The target is an XRE family transcriptional regulator from bacteria.

Target sequence: MVSKKQLLGMRIKEFREKRKFTQDKLAEIVGIDPKHLSRIENGRNYPSFETLEKILDSLEISYEDIFKYSHFLDKKFLIENIEKKLPTLDNEKLKFIYKMINEL

Starting binder sequence: SKKSFGLAAAYFGFLIGAVFRTDDNGSMSEKEKKAEIQGRYNVVKNIKKHAKIMLKKAKDPNLKKAIRLLLRFIDLFLDFQEKLLN

Modelled complex:
């Protein structure tokens, strides 16, 4: 099973290789240690916001490219799936979701 | 900028999703769970710093409202994660 941290790193590596950049080259452009970039790509660290922004700029990709978003989905379908998911969440996760919804 | 805000919101949304997987993974030790929580907590604090800077620079009232909402969601998330770390 691939963690979310690993998934993000794999996506960054994929786009770096499409640009034919080595880890050393991309790290130089971004202004980070090549070892730090290696850890990000291997899913050992989350990048900071600044680091992620610079990586995307250097690779000339958008956040939509790195974070795949669902296509437009029918409202009824969305509600049904949320209703199925909610009972599976523990109380603390439900409280968190409830507080976020109340900020809307 | 609007581009920077989009990235902040998307990255925050991605990190929220990871939270729900950490708590229900029976294969992780308590030490490993805390490390994952701490790592995400630190990144979200970093996103907050940049979102505050974006709010100060933003001129568009709709963008300012969106940044304020993101900051409120971030504060709720950080509070939730702090309870898990303590």
């Amino acid at each position: 099973m691939v963690s979310k941290k690993q998934l993000l790193g794999m996506r960054i590596k994929e786009f770096r290789e499409k640009r034919k950049f080595t880890q050393d080259k991309l790290a130089e452009i971004v202004g980070i240690d090549p070892k730090h970039l290696s850890r990000i790509e291997n899913g050992r660290n989350y990048p900071s916001f600044e680091t992620l922004e610079k990586i995307l700029d250097s690779l000339e990709i958008s956040y939509e490219d790195i974070f795949k978003y669902s296509h437009f989905l029918d409202k009824k379908f969305l509600i049904e799936n949320i209703e199925k998911k909610l009972p599976t969440l523990d109380n603390e996760k439900l409280k968190f979701i409830y507080k976020m919804i109340n900020e809307l | 900028s609007k581009k920077s805000f989009g990235l902040a919101a998307a990255y925050f949304g991605f990190l929220i999703g990871a939270v729900f997987r950490t708590d229900d993974n029976g294969s992780m030790s308590e030490k490993e769970k805390k490390a994952e929580i701490q790592g995400r907590y630190n990144v979200v604090k970093n996103i907050k710093k940049h979102a505050k800077i974006m709010l100060k620079k933003a001129k568009d009232p709709n963008l300012k409202k969106a940044i304020r909402l993101l900051l409120r969601f971030i504060d709720l998330f950080l509070d939730f994660q702090e309870k898990l770390l303590n």

All structures and outcomes described here were computed rather than measured, and real binding may differ.

## Trial 1: Phe14Leu/Asp23Asn

The starting binder was the first template, the best design so far. Its helix 1 residue Phe14 lay against target Lys4, Leu8 and Phe67, while Asp23 formed a salt bridge with target Lys93, near Asp90. Phe14Leu/Asp23Asn was predicted to be an affinity-reducing change and was dropped. The variant could not be placed reliably on the target. Losing the ring, the charge or both may have been responsible.

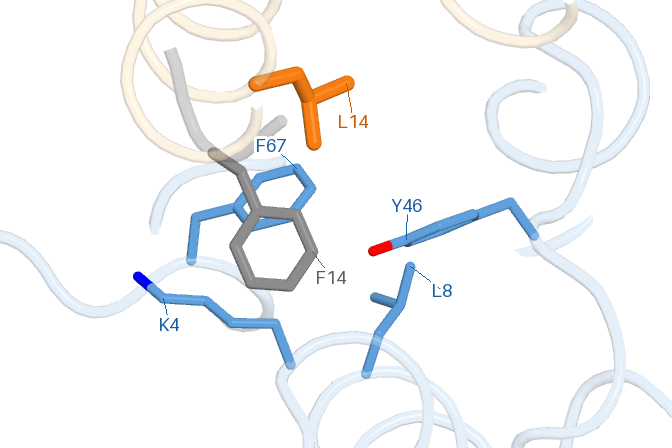
Phe14Leu overlaid on the template's pose, with the old side chain gray, the new one orange, and target Lys4, Leu8, Tyr46 and Phe67 blue. Throughout, dashed lines are the polar contacts of just the one model drawn; the text counts only contacts that most of the models share.

## Trial 2: His50Gln

In binder helix 2, His50 rested on target Phe49. Set against the template, His50Gln was indistinguishable in predicted binding and was not kept. Glutamine retained that contact and hydrogen-bonded to target Glu50, a bond that perhaps did little more than replace bonds to water.

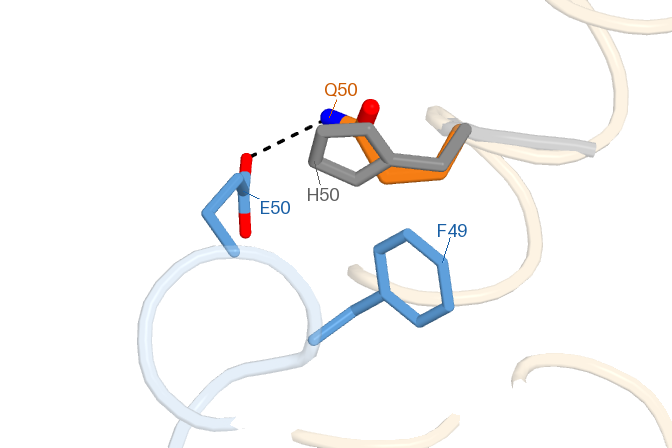
His50Gln beside target Phe49 and Glu50.

## Trial 3: Ile16Leu

Ile16, in binder helix 1, only grazed target Phe96 and Met100. Following Ile16Leu, the binder was expected to bind less tightly, so isoleucine stayed. No dependable complex emerged. Such light contacts hardly explain the loss, although isoleucine's particular shape may have suited the local packing.

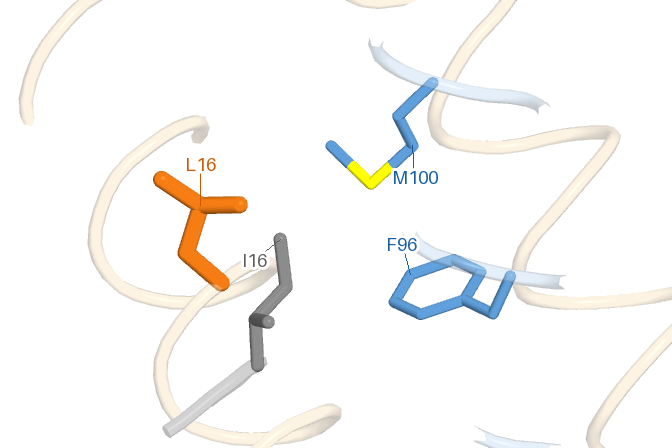
Ile16Leu overlaid on the template's pose, near target Phe96 and Met100.

## Trial 4: Tyr11Trp

Tyr11 of binder helix 1 nestled among target Leu8, Pro47, Leu52 and Phe67 and hydrogen-bonded to the Pro47 backbone. Modelled binding with Tyr11Trp worsened, and the swap was discarded. The variant's placement was uncertain. Tryptophan is bulkier and lacks the hydroxyl, so it probably matched neither the space nor the backbone partner.

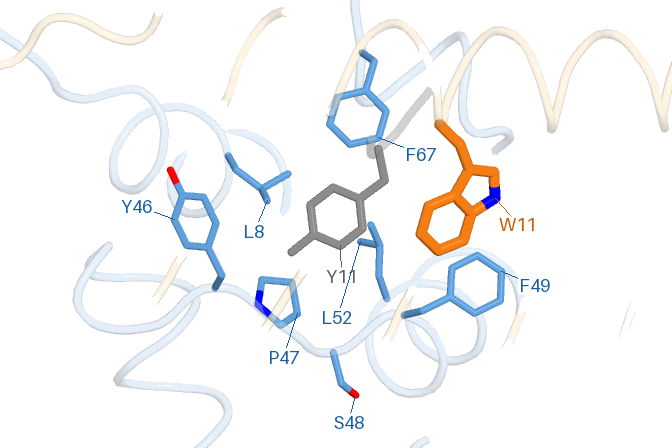
Tyr11Trp overlaid on the template's pose, among target residues including Leu8, Pro47, Leu52 and Phe67.

## Trial 5: Gly6Lys/Ala10Ser

In binder helix 1, Gly6 brushed target Tyr63, and Ala10 sat against target Tyr63, Phe67 and Tyr69. Per the model, Gly6Lys/Ala10Ser probably lowered affinity, and the template stood. No trustworthy binding arrangement was found. A long, charged lysine may have crowded this aromatic patch, but the trial could not separate the swaps.

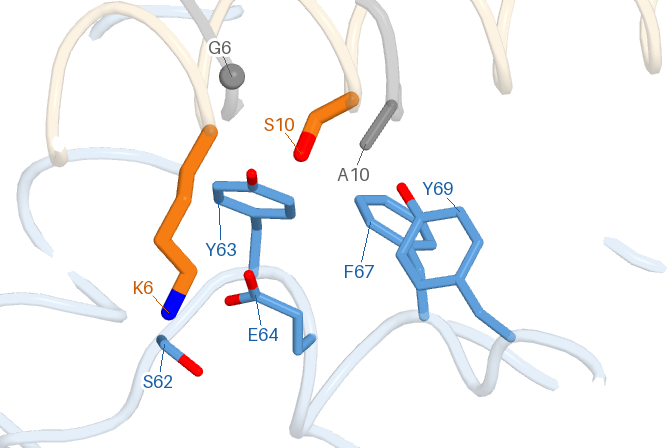
Gly6Lys/Ala10Ser overlaid on the template's pose, with target Ser62, Tyr63, Glu64, Phe67 and Tyr69.

## Trial 6: Ala8Leu/Ile16Val

Binder Ala8 touched target Phe49, while Ile16, further along helix 1, skimmed target Phe96 and Met100. Ala8Leu/Ile16Val was computed to be affinity-reducing and was set aside. Its contacts could not be assigned with confidence. Leucine may have been too large at one site, or valine too small at the other.

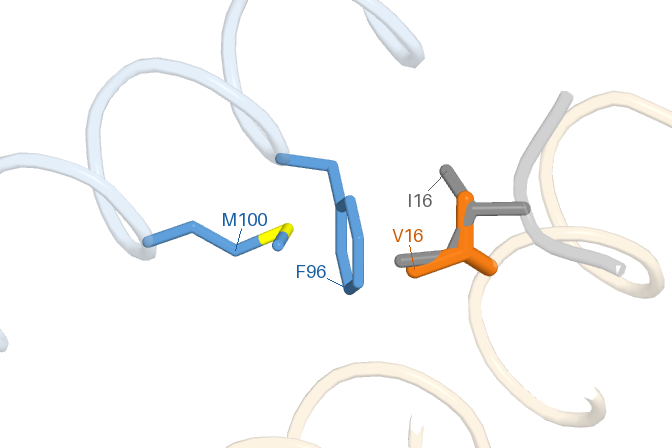
Ile16Val near target Phe96 and Met100.

## Trial 7: Ser4Gln/Leu76Ile

Ser4 in binder helix 1 hydrogen-bonded to target Glu53, and Leu76 in helix 3 met target Phe96, Lys99 and Met100. Compared with the template, Ser4Gln/Leu76Ile showed inferior predicted binding and was rejected. The complex was poorly defined. Glutamine's extra length or isoleucine's branching near the backbone could have spoiled the fit.

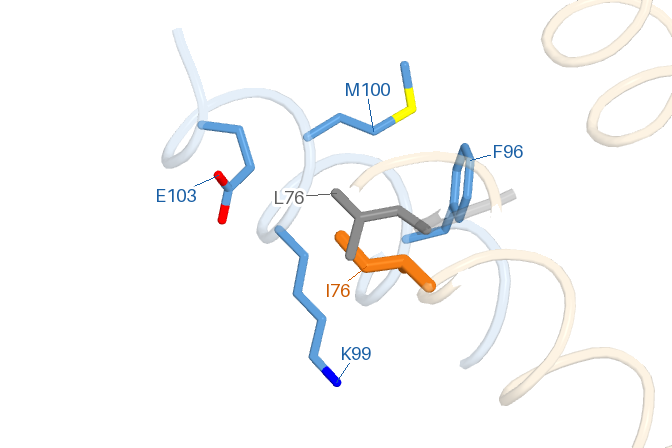
Leu76Ile with target Phe96, Lys99, Met100 and Glu103.

## Trial 8: Gly39Glu

Gly39, in binder helix 2, had no consistent contact with the target. After Gly39Glu, the binder was expected to bind more tightly, and this variant became the template. Glutamate formed a salt bridge with target Lys5, lay against target Tyr46 and hydrogen-bonded to its backbone. These added interactions probably explained the gain, though replacing glycine may also have steadied the helix.

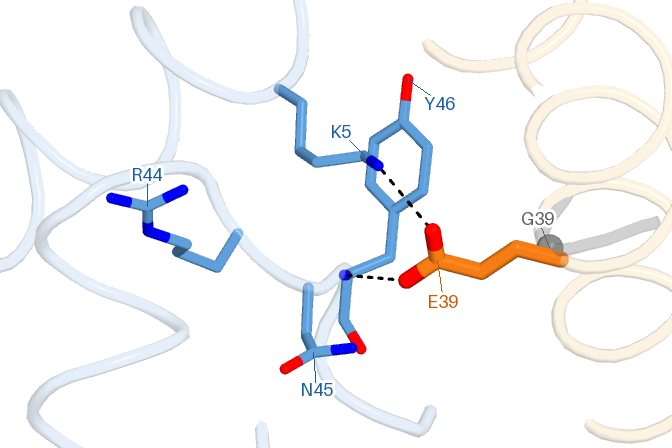
Gly39Glu with target Lys5, Arg44, Asn45 and Tyr46.

## Trial 9: Arg40Ile

Arg40 of binder helix 2 had touched target Tyr46 at the start but had no stable partner in the new template. Predicted binding with Arg40Ile improved greatly, and the swap was carried forward. Isoleucine packed against Tyr46, binder Val43 lost contact with that residue, and binder Lys83 gained a salt bridge to target Glu92. A compact hydrophobic side chain probably suited the aromatic ring better than a flexible, charged one.

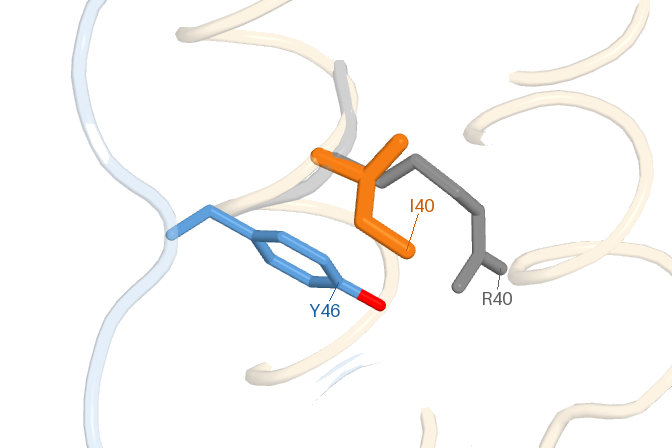
Arg40Ile beside target Tyr46.

## Trial 10: Ala8Ser/Arg72Met

Ala8 in binder helix 1 contacted target Phe49, and Arg72 in helix 3 formed a salt bridge with target Glu103. According to the model, Ala8Ser/Arg72Met probably reduced affinity, so neither swap was kept. Both new residues touched the same partners, but the bridge vanished, as did that between binder Lys83 and target Glu92, amid other shifts. Lost charge pairing or a polar group beside Phe49 could have been the cause.

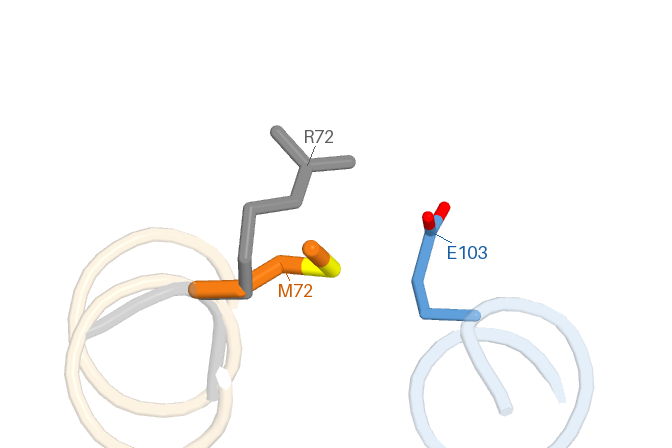
Arg72Met beside target Glu103.

## Trial 11: Phe77Trp

Phe77 in binder helix 3 leaned on target Phe96. In the modelled complex, Phe77Trp was an affinity-reducing change, and phenylalanine stayed. Tryptophan still reached Phe96, but binder Phe20 and Leu76 no longer did, and Phe20 also left target Ile97. The larger ring apparently displaced its neighbours, a cost not offset by a salt bridge from binder Asp23 to target Lys93.

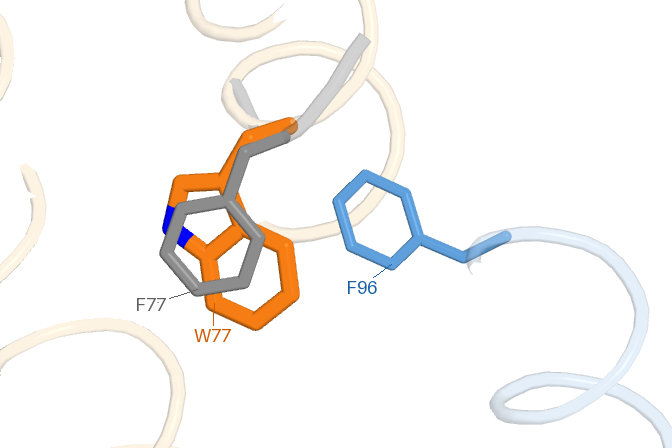
Phe77Trp beside target Phe96.

## Trial 12: Ala10Ser

In this template, Ala10 of binder helix 1 touched target Tyr63 and Phe67. Ala10Ser alone matched the template in computed binding and was not adopted. Serine kept both contacts and added target Tyr69, with a hydrogen bond from the binder backbone. Its small size probably made it acceptable, which casts suspicion on Gly6Lys in trial 5, although the template then was different.

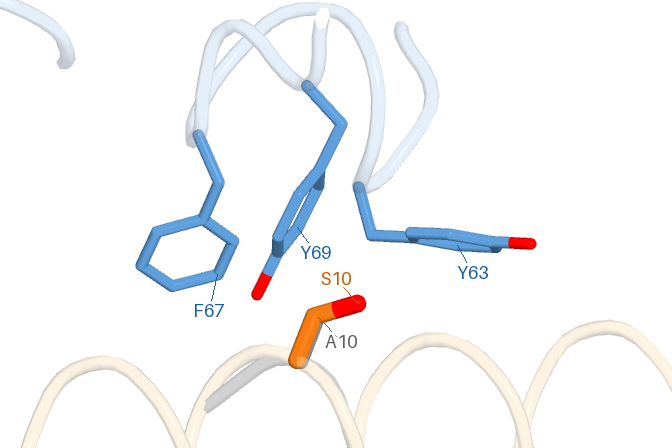
Ala10Ser among target Tyr63, Phe67 and Tyr69.

## Trial 13: Gly17Tyr/Ile47Ala

Gly17 in binder helix 1 lay just within reach of target Lys4, and Ile47 in helix 2 pressed on target Phe49. Following Gly17Tyr/Ile47Ala, the binder was predicted to bind far less tightly, and the pair was discarded. The model settled on no reliable complex. Tyrosine may have lacked room, alanine may have removed hydrophobic support, or both.

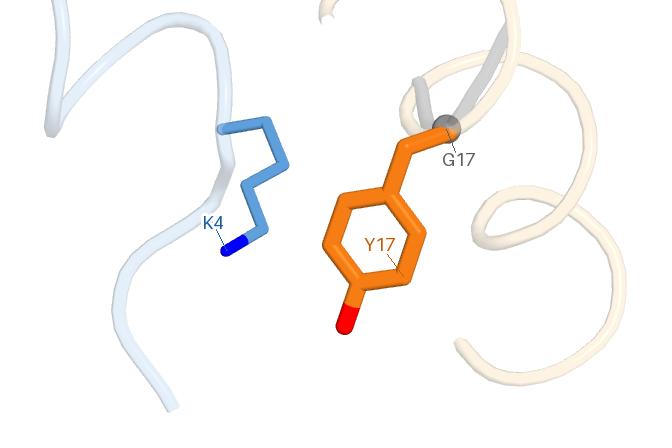
Gly17Tyr near target Lys4.

## Trial 14: Phe73Ile

Phe73 of binder helix 3 lay across target Met100 and Glu103. Modelled binding with Phe73Ile held, leaving the template unchanged. Isoleucine kept only Met100, while binder Asp23 gained a salt bridge to target Lys93. Hydrophobic contact with the methionine seemed sufficient without an aromatic ring.

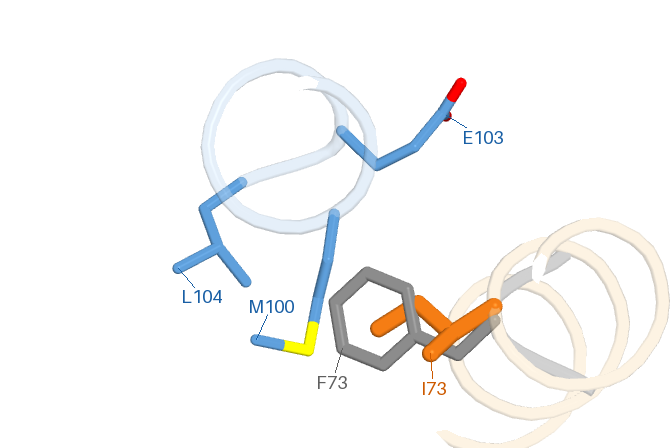
Phe73Ile with target Met100, Glu103 and Leu104.

## Trial 15: Arg21Glu/His50Asn

Arg21 in binder helix 1 sat against the similarly charged target Lys4, and His50 in helix 2 touched target Phe49. Per the model, Arg21Glu/His50Asn probably boosted affinity, and both swaps entered the template.

Glutamate contacted target Ser3 and Lys4 and hydrogen-bonded to the Lys4 backbone. Asparagine kept Phe49 and added a hydrogen bond to target Glu50, while binder Asp23 paired with target Lys93. Relief of charge repulsion is a plausible reason, since glutamine at position 50 had made similar contacts without benefit, but neither swap was tested alone.

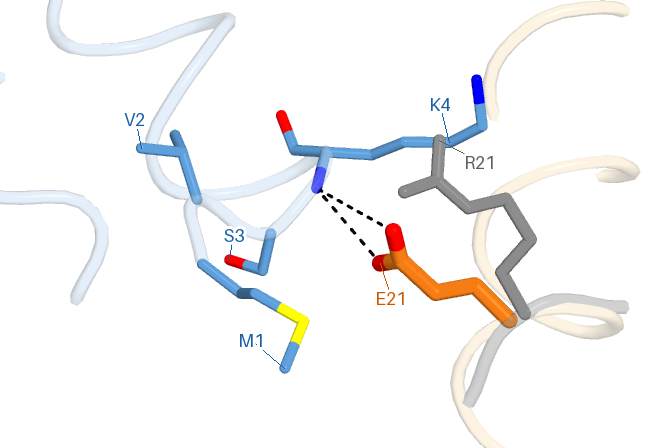
Arg21Glu with target Met1, Val2, Ser3 and Lys4.

## Trial 16: Glu21Tyr

Glu21 of binder helix 1 now engaged target Ser3 and Lys4. Glu21Tyr was predicted to be affinity-reducing, so glutamate remained. Tyrosine made only glancing contact with target Lys85, Thr88 and Leu89, and the bridge from binder Asp23 to target Lys93 disappeared. Giving up the backbone hydrogen bond and a negative charge near Lys4 probably contributed.

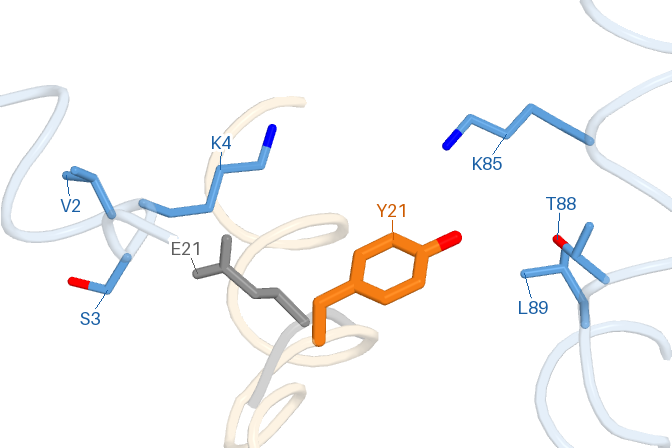
Glu21Tyr with target Val2, Ser3, Lys4, Lys85, Thr88 and Leu89.

## Trial 17: Glu21Trp/Glu36Asp

Binder Glu21 touched target Ser3 and Lys4, while Glu36 in helix 2 lay along target Lys5 in a salt bridge. Set against the template, Glu21Trp/Glu36Asp was inferior in computed binding and was dropped. Tryptophan turned to target Lys85 and Leu89, and binder Asp23 again lost its bridge. The shorter Asp36 kept its charge pairing but lost the packing. The resemblance to Glu21Tyr suggested that aromatic residues suited position 21 poorly, though either swap could have contributed.

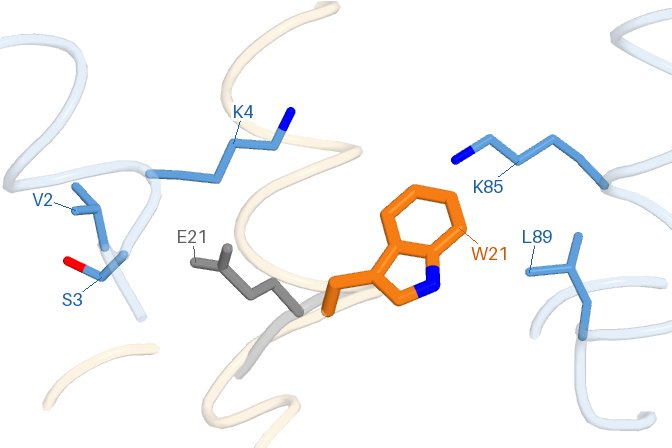
Glu21Trp with target Val2, Ser3, Lys4, Lys85 and Leu89.

## Trial 18: Thr22Ile

Thr22 in binder helix 1 made no lasting contact with the target. Following Thr22Ile, the binder was expected to bind about as tightly as the template, which was retained. Isoleucine found no partner either, probably explaining the indifference, although binder Ala10 and Glu21 lost some packing.

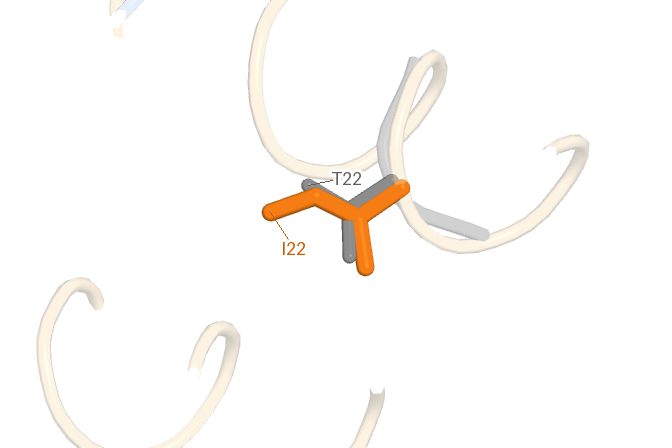
Thr22Ile, with no target residue close enough to be drawn.

## The final design and the target's preferences

The best design carried Arg21Glu/Gly39Glu/Arg40Ile/His50Asn. It had a confidently modelled interface and was predicted to bind far better than the starting binder.

Final binder sequence: SKKSFGLAAAYFGFLIGAVFETDDNGSMSEKEKKAEIQEIYNVVKNIKKNAKIMLKKAKDPNLKKAIRLLLRFIDLFLDFQEKLLN

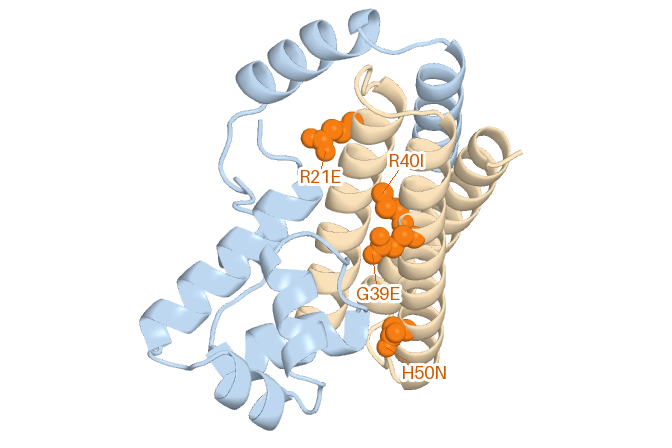
The whole final complex, with the target pale blue, the binder pale orange and the side chains that differ from the start as orange spheres.

The predictions favored a closely fitted hydrophobic interface. Binder Leu7, Tyr11 and Phe14 covered the surface around target Leu8, Leu52 and Phe67, while binder Ile16, Phe20, Leu76, Phe77 and Phe80 surrounded target Phe96. Tyr11, Ile16 and Phe77 each outperformed a close chemical relative, whereas position 10 accepted serine and position 73 isoleucine.

Around this core, the model preferred isoleucine at binder position 40 against target Tyr46, and glutamate at 39 beside target Lys5. It also favored glutamate at 21, near target Lys4, together with asparagine at 50, near target Glu50.

The predictions argued against tryptophan at binder positions 11 and 77 and aromatic residues at 21. Less certainly, because the evidence came from paired swaps, they favored keeping positions 6, 8 and 17 small and preserving Phe14, Ile47 and the salt bridge from binder Arg72 to target Glu103.